Side-chain swaps in a minibinder for a Cupin 2 barrel protein

The starting design is a 78-residue minibinder that lays its first strand alongside a strand of its target, a Cupin 2 conserved barrel domain-containing protein from Bacillota. All structures and outcomes here are computed, and none has been measured in an experiment.

Target sequence: MRKRMGDFFIEKTERLKDGEGTTTVVNFFDKTDFAGKGRLYGISIIEPNGSIGEHCHEGDQEAYYILDGIGEYSDNGEVYTVEQGDLLICRDGDRHSLKNIGLHDLRYIALILYTD

Starting design: GRTIIEVPVKDREVAELMAKEIKKYLRSQGVDPELVNMEYIPRPGTGLPPILSLVHEDPDILETLREGIAIAARKYQQ

Predicted starting complex, target first:
């Protein structure tokens, strides 16, 4: 099976998790593809000065792999800069947020897996 | 915040069938379908397929809406 450009459903959310601006998710997986094991696998895009607000994961965990851009990441309240090639993991029970502090889109692979 | 979901569809007929199925599912889950604005949008000149656009304001319905989209896609896009 192959999916091509144009086959992905896209979600554009204003002020995701009480953040700022618009976050776009290009979904690689639909619900069937996860086989009950997760709920997000795709490319996420945060416009300049946009952010995903701080939130907690419950019953799942999330990984971000940064493809391009510069972000400010909060990791359970510890704030640090993230860039291309960084992998960020918010485990079940943890909190995180991500802000685009660069001049271009912040693009990253996002994965949410359910925890057993 | 306001969320826009863009679902690639083959044509207007598929979009209309999917929209009906999504509304049916929303009602079955106690969600008022009028909370979601659904529109067929052709994308001429882009080389991309047309979309069914679904716009809603309430983040609490997002997972139910995603489930409805998945059900409709299995029924009409396979």
């Amino acid at each position: 099976m192959r999916k091509r450009m144009g086959d992905f459903f896209i979600e554009k959310t204003e002020r995701l998790k009480d953040g700022e601006g618009t976050t776009t998710v290009v979904n690689f997986f639909d619900k069937t593809d996860f086989a009950g094991k997760g709920r997000l696998y795709g490319i996420s895009i945060i416009e300049p000065n946009g952010s995903i607000g701080e939130h907690c994961h419950e019953g799942d965990q999330e990984a971000y792999y940064i493809l391009d851009g510069i972000g400010e990441y909060s990791d359970n309240g510890e704030v640090y800069t993230v860039e291309q090639g960084d992998l960020l993991i918010c485990r079940d029970g943890d909190r995180h947020s991500l802000k685009n502090i660069g001049l271009h889109d912040l693009r990253y692979i996002a994965l949410i897996l359910y925890t057993d | 915040g306001r969320t826009i979901i863009e679902v690639p569809v083959k044509d207007r007929e598929v979009a209309e069938l999917m929209a009906k199925e999504i509304k049916k599912y929303l009602r079955s889950q106690g969600v008022d379908p009028e909370l979601v604005n659904m529109e067929y949008i052709p994308r001429p000149g882009t080389g991309l397929p047309p979309i069914l656009s679904l716009v809603h304001e309430d983040p609490d319905i997002l997972e139910t809406l995603r489930e409805g989209i998945a059900i409709a896609a299995r029924k009409y896009q396979q």

The binder's R2, I4 and E6 form backbone hydrogen bonds with the target's E14, K12 and I10, respectively. Along this strand, T3 hydrogen-bonds to target T13, I5 rests against target E11, and E6 forms a salt bridge with target K12. Binder P8 nestles against the target stretch from G6 to F9, and P49, in a binder loop, also meets G6. From the binder's second helix, R66 pairs with target E11 and E67 with target K31. Each variant is built on the baseline, the best design so far, and is compared with it.

The first variant swaps R to W at position 2 and E to Q at position 6, both in the first strand. The modelled interaction gets much weaker. W2 keeps the backbone bond to target E14, adds a hydrogen bond to that residue and leans on target K12, while binder E63 picks up target K31. Q6 keeps its backbone bond too, but a neutral amide cannot form the salt bridge to K12. That loss may outweigh the gains, though the bulky tryptophan could share the blame.

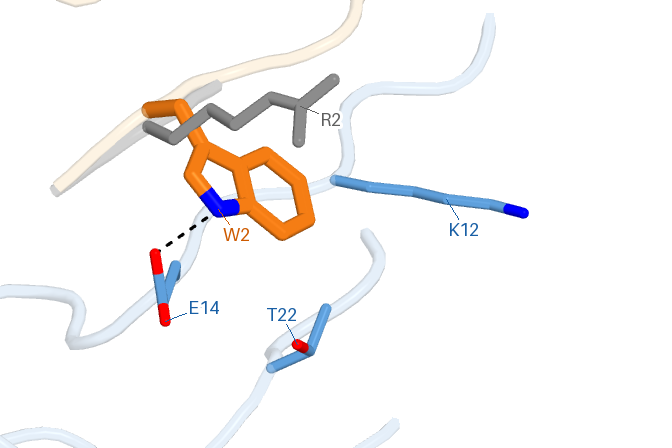
R to W at binder position 2 near target K12, E14 and T22, with the old side chain in gray, the new one in orange and target residues in blue. These views use one predicted model apiece and draw its polar contacts as dashes; the description keeps to bonds found in a majority of the models.

Swapping I to S at position 5 and E to K at position 6 makes the modelled interaction far weaker. The binder cannot be placed reliably, so there are no new contacts to read. A lysine where glutamate used to pair with target K12 would bring like charges together, which is a plausible cause.

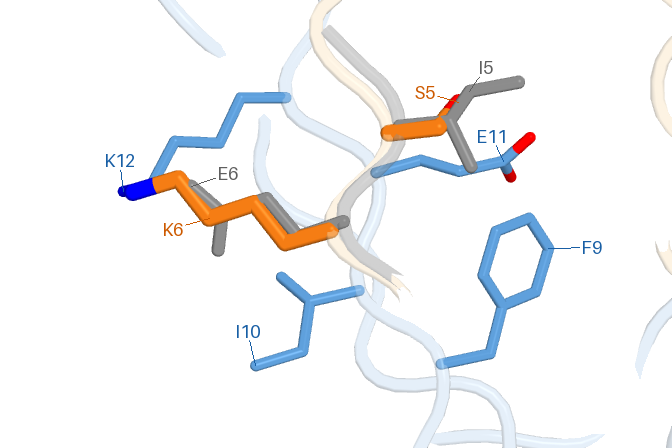
I to S at position 5 and E to K at position 6, with target F9, I10, E11 and K12.

With I to S at position 5 and R to K at position 43, the modelled interaction is essentially unchanged. S5 lies against target F9 instead of E11, and binder P8 loses its contact with F9. In the loop, R43 only grazed target G6, and K43 has no lasting contact. Serine is thus tolerated here, which points to the lysine at position 6 as the main trouble in the previous variant.

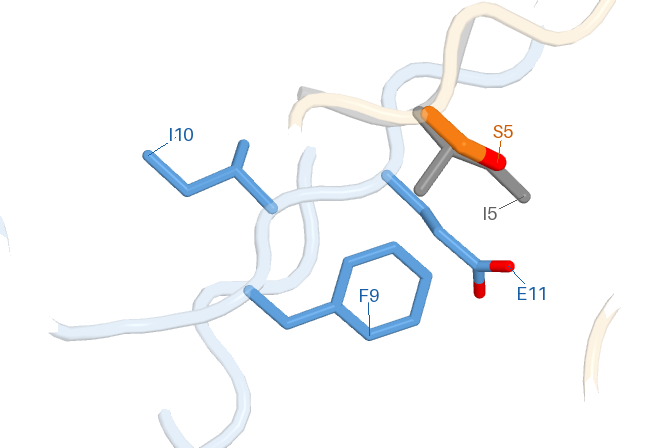
I to S at position 5, with target F9, I10 and E11.

Next come I to Y at position 5 and E to L at position 6, and the modelled interaction weakens sharply. Again no dependable binding arrangement emerges. Leucine has no charge to offer target K12, and tyrosine needs more room than isoleucine did beside target E11, but neither explanation can be checked against contacts.

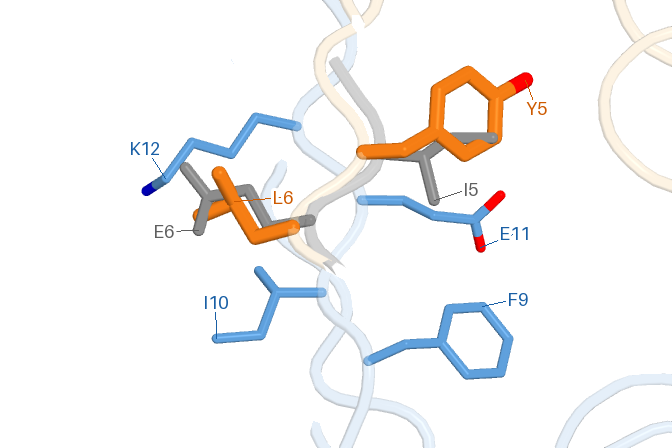
I to Y at position 5 and E to L at position 6, with target F9, I10, E11 and K12.

In the second helix, L to F at position 62 and E to K at position 67 leave the modelled interaction much weaker. F62 presses against target E11, which leucine only brushed, and binder R66 gains a hydrogen bond to target N27. K67 still lies along target K31, but the salt bridge is gone. Setting one lysine beside another probably costs more than the added contacts return.

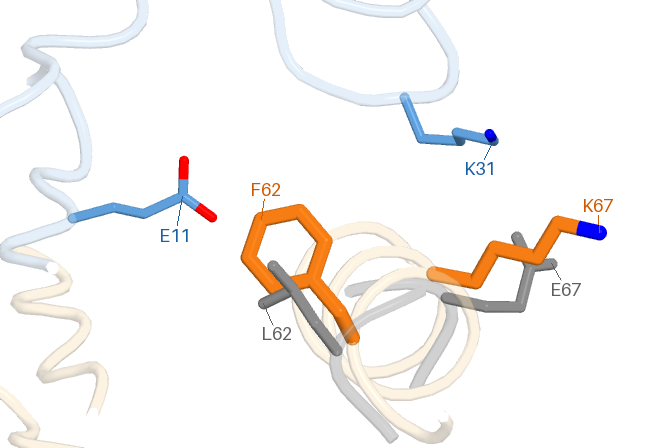
L to F at position 62 and E to K at position 67, with target E11 and K31.

A variant with G to S at position 1 and E to V at position 6 gives a far weaker modelled interaction. Either residue at position 1 only skims the target around E14 and R15. Valine suits a strand and keeps the backbone bond to target I10, but the salt bridge to target K12 disappears. With so little changing at the terminus, the missing charge is the likelier cause.

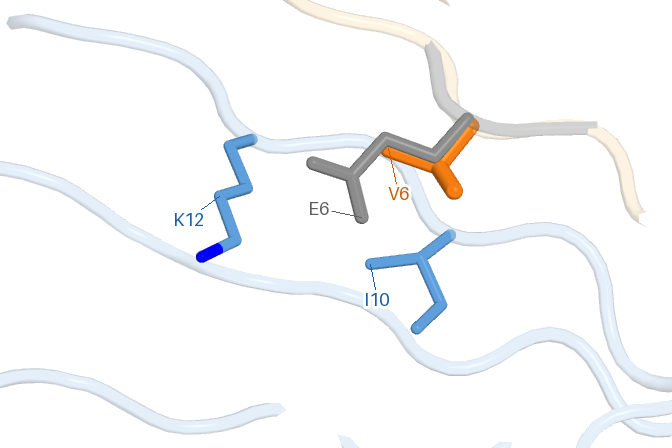
E to V at position 6, with target I10 and K12.

When I to E at position 5 is combined with L to F at position 62, the modelled interaction gets weaker. E5 touches target F9 and E11, bringing its negative charge close to that of E11, and binder P8 loses F9. F62 again sits against E11. Repulsion between the glutamates is a reasonable guess, although the phenylalanine may contribute.

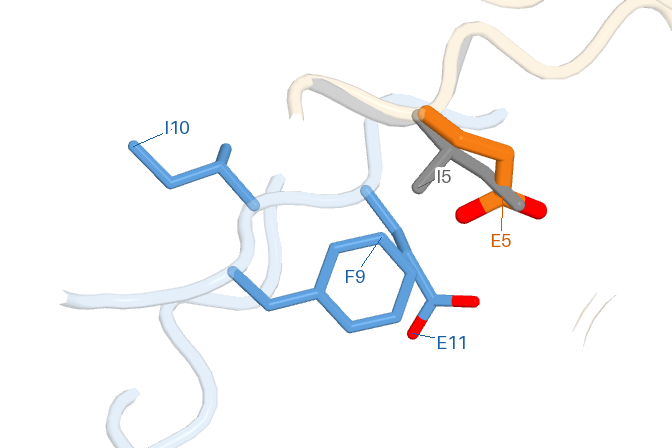
I to E at position 5, with target F9, I10 and E11.

Two helix swaps follow, R to Y at position 66 and A to R at position 73. The modelled interaction gets stronger. Y66 trades the salt bridge with target E11 for a hydrogen bond, and its ring lies against both E11 and target F9. Where alanine made no lasting contact, R73 reaches target D30, rests against it in a salt bridge and hydrogen-bonds to the backbone of target D7. Elsewhere, binder I5 shifts from E11 to F9, binder E63 pairs with target K31, and binder R2 loses its packing with target E14. Both new side chains look useful, and their shares cannot be separated. This variant becomes the baseline.

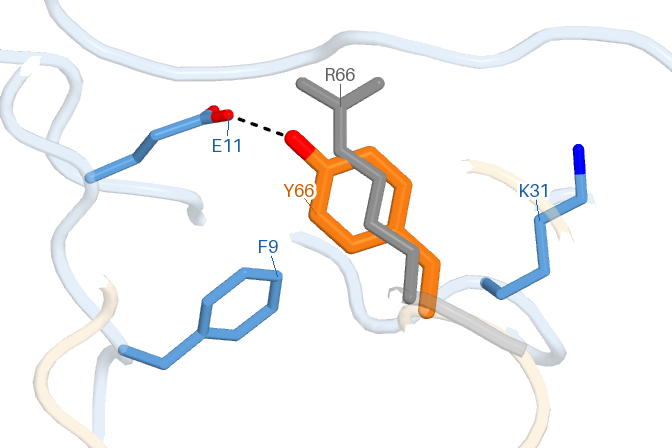
R to Y at position 66, with target F9, E11 and K31.

On this baseline, I to V at position 5 and E to K at position 6 weaken the modelled interaction. V5 keeps the contact with target F9, and K6 keeps the backbone bond to target I10. What goes missing is once more the salt bridge to target K12, suggesting that strand pairing alone does not make up for it.

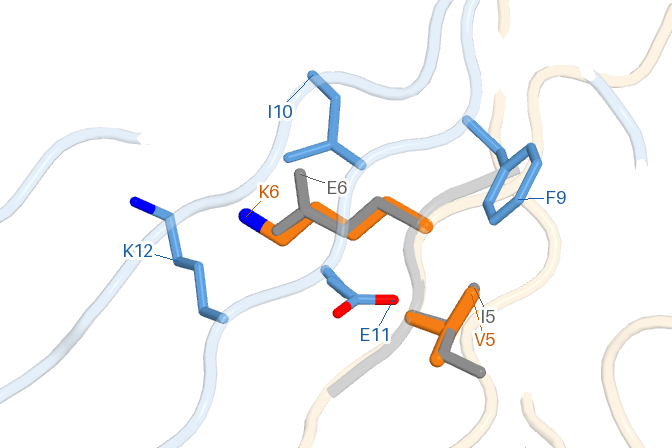
I to V at position 5 and E to K at position 6, with target F9, I10, E11 and K12.

The conservative swaps I to L at position 5 and R to K at position 73 also yield a weaker modelled interaction. L5 touches target F9 and E11, while binder Y66 stops lying against E11. K73 keeps the salt bridge to target D30 but loses the close packing there and the bond to the target's D7 backbone. Small gains by binder R2, V7 and E67 do not compensate. Arginine's broad, flat tip can serve several partners at once, which lysine may be unable to match.

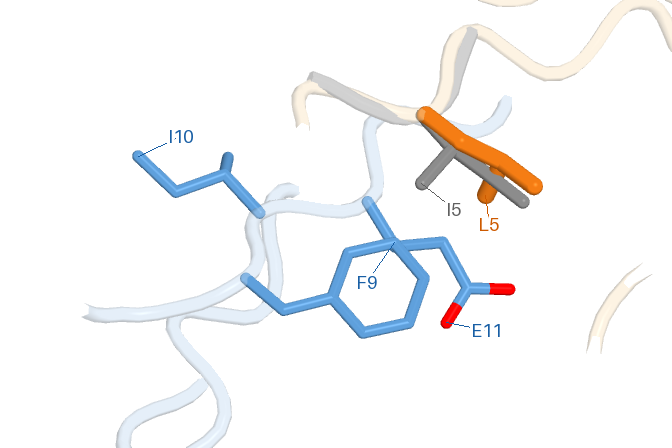
I to L at position 5, with target F9, I10 and E11.

After I to T at position 5 and P to A at position 8, the modelled interaction is much weaker. T5 makes only glancing contact with target F9 to E11. The proline ring fitted against target G6, D7, F8 and F9, whereas alanine just grazes G6. Binder R73 also lets go of target D30. Since a small polar residue was tolerated at position 5 earlier, losing the proline seems the greater cost.

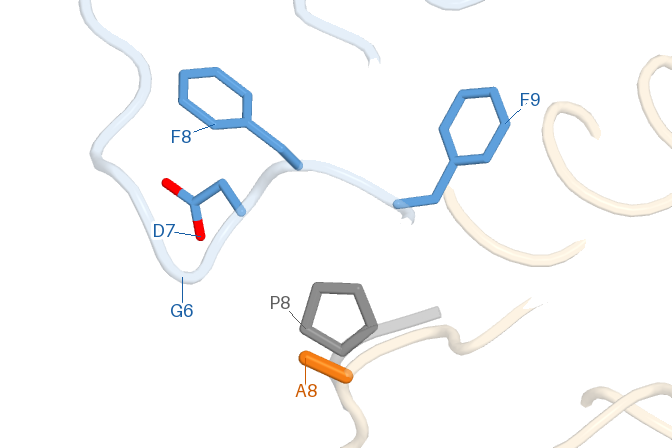
P to A at position 8, with target G6, D7, F8 and F9.

Introducing P to Y at position 49 and E to W at position 63 weakens the modelled interaction greatly. No trustworthy placement of the binder is found. P49 was a marginal loop contact with target G6, while E63 held a salt bridge to target K31 that tryptophan cannot form. The lost charge or the bulk of either ring could be responsible.

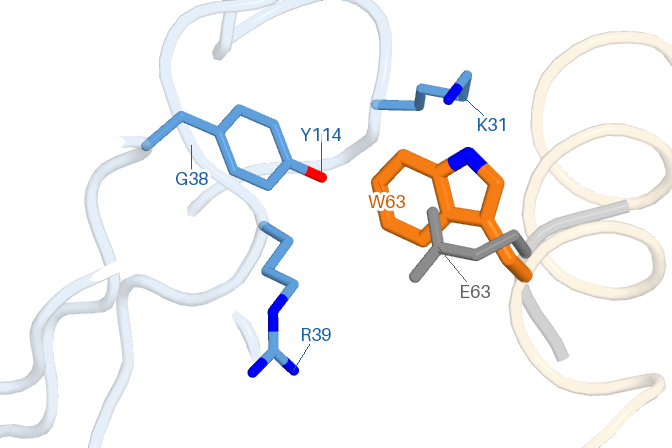
E to W at position 63, with target K31, G38, R39 and Y114.

For L to F at position 62 with E to K at position 63, the modelled interaction comes out weaker. F62 makes no lasting contact this time. K63 hardly reaches target K31, with which glutamate formed a salt bridge, and binder Y66 slips off target F9. The charge reversal probably suits this positive part of the target poorly.

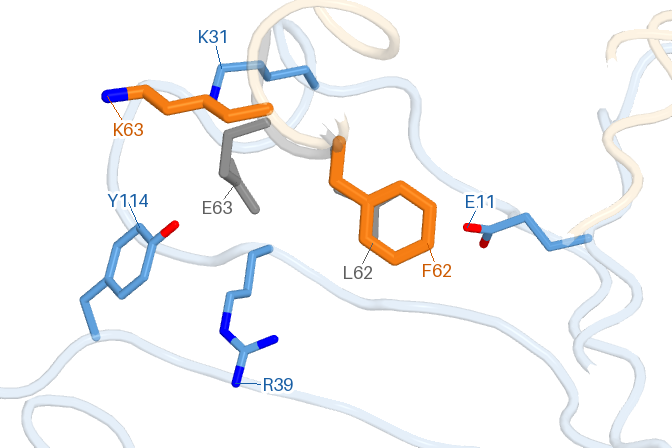
L to F at position 62 and E to K at position 63, with target E11, K31, R39 and Y114.

Back in the strand, I to V at position 4 and I to H at position 5 make the modelled interaction weaker. V4 preserves the backbone bond to target K12. H5 touches target F9 and E11 and hydrogen-bonds to the latter, and binder V7 and I69 join in at F9. The salt bridge from binder E63 to target K31 is lost, however. That may matter, but the mostly richer contacts do not clearly explain the result.

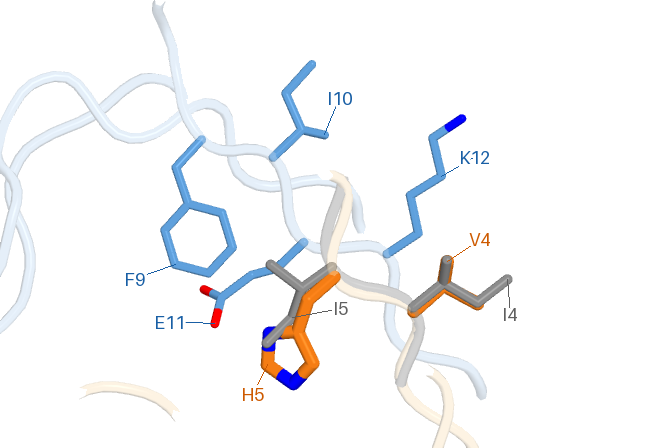
I to V at position 4 and I to H at position 5, with target F9, I10, E11 and K12.

Pairing T to N at position 3 with R to K at position 73 produces a weaker modelled interaction. N3 keeps the hydrogen bond to target T13 and adds one to target E11, and binder R2 and E67 gain contacts. K73 again retains only the salt bridge to target D30, and binder I5 and Y66 both leave target F9. The thinner hold at position 73 and the loss of cover on F9 are both plausible costs.

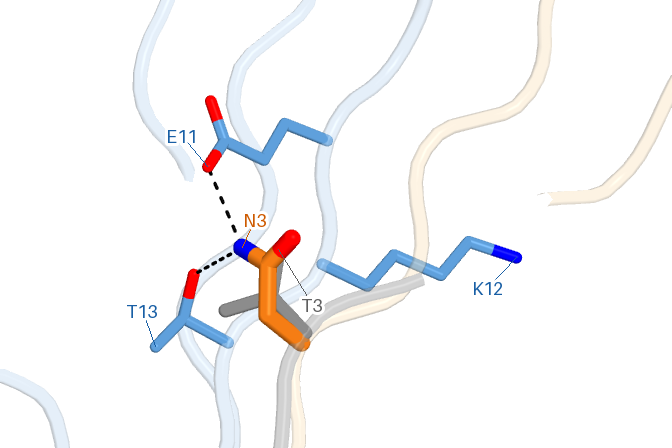
T to N at position 3, with target E11, K12 and T13.

The swaps E to L at position 63 and R to M at position 73 render the modelled interaction far weaker. L63 has no lasting contact, though binder E67 takes over the salt bridge to target K31. M73 merely brushes target F9 and D30, with no bond to D30 or the D7 backbone, and binder I5 loses F9. Hydrophobic side chains appear to be poor substitutes at these charged sites.

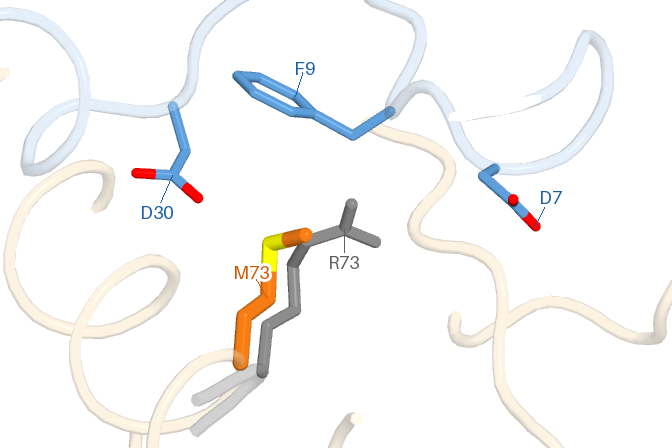
R to M at position 73, with target D7, F9 and D30.

With E to M at position 67 and A to G at position 70, the modelled interaction gets stronger. In the baseline, E67 lies along target K31 while binder E63 supplies the salt bridge. M67 keeps that contact, and its flexible, nonpolar chain may suit the hydrocarbon stem of the lysine. A70 lightly touched target D30, K31 and T32, and G70 skims only D30 and T32, perhaps leaving the helix more room. The contacts change too little to settle the cause. Both swaps are carried into the new baseline.

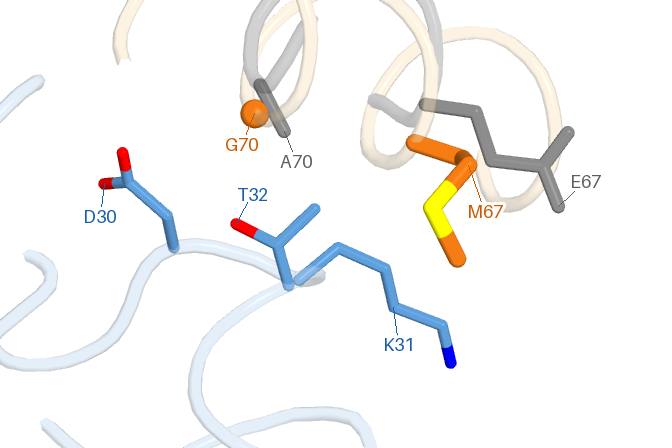
E to M at position 67 and A to G at position 70, with target D30, K31 and T32.

Swapping I to T at position 4 and E to D at position 13 leaves the modelled interaction about level. T4 keeps the backbone bond to target K12, and binder P8 gains contact with target G6. Position 13, in the binder's first helix, has no lasting target contact before or after. The baseline stays.

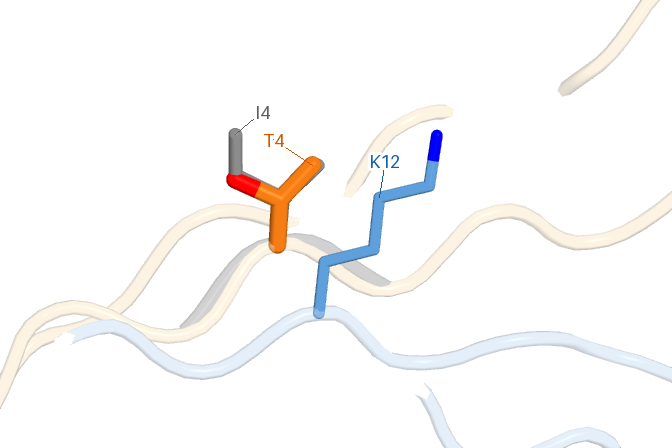
I to T at position 4, with target K12.

I to T at position 4, this time with T to S at position 46, makes no appreciable difference to the modelled interaction. The backbone bond to target K12 persists, and loop position 46 makes no regular contact with either side chain. Position 4 seems to work mainly through its backbone, which threonine supplies as well as isoleucine. Neither swap is kept.

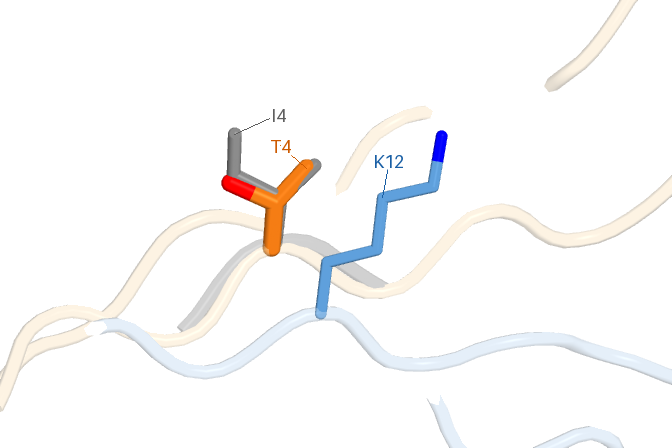
I to T at position 4, with target K12.

The best design overall carries R to Y at position 66, E to M at position 67, A to G at position 70 and A to R at position 73. Its modelled interaction is far stronger than that of the starting design, and its interface is predicted with confidence.

Final design: GRTIIEVPVKDREVAELMAKEIKKYLRSQGVDPELVNMEYIPRPGTGLPPILSLVHEDPDILETLYMGIGIARRKYQQ

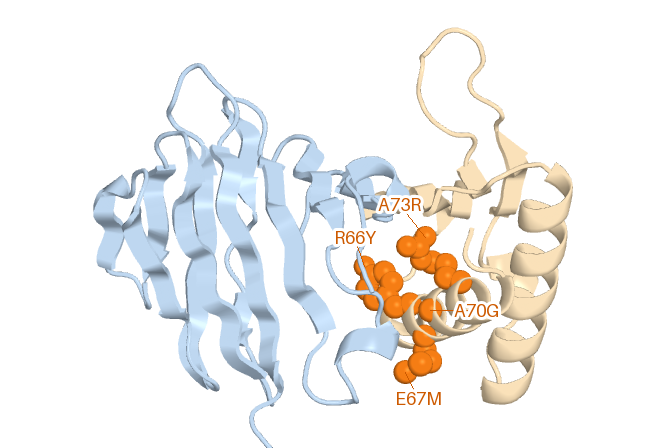
The whole final complex, with the target in pale blue, the binder in pale orange and the side chains that differ from the start as orange spheres.

For this target, the predictions favor a paired strand backed by a helix, though the advice on individual residues is inferred from swaps made in pairs. The binder's strand should keep its backbone bonds at positions 2, 4 and 6, a hydrogen-bonding side chain at 3 for target T13, glutamate at 6 for target K12, and proline at 8 against target D7, F8 and F9. Position 4 accepts threonine. Position 5 tolerated serine in the starting design, but no variant replacing its isoleucine came out ahead.

On the binder's helix, the predictions favor glutamate at 63, which in the final design pairs with target K31, rests against target R39 and hydrogen-bonds to target Y114. They favor tyrosine at 66 to cover target F9, E11 and K31, and methionine at 67 along K31, together with glycine at 70. Arginine is preferred at 73 for target D30 and the D7 backbone, despite the nearby positive charge of target K3. Binder R74, never swapped, completes the interface with hydrogen bonds to target T32 and a salt bridge to target D33.

The predictions argue against giving up the glutamate at binder position 6 or 63, shrinking P8, or replacing R73, even with lysine. They also disfavor lysine facing target K12 or K31, glutamate beside target E11, and phenylalanine at binder position 62, which appears only in variants with a weaker modelled interaction.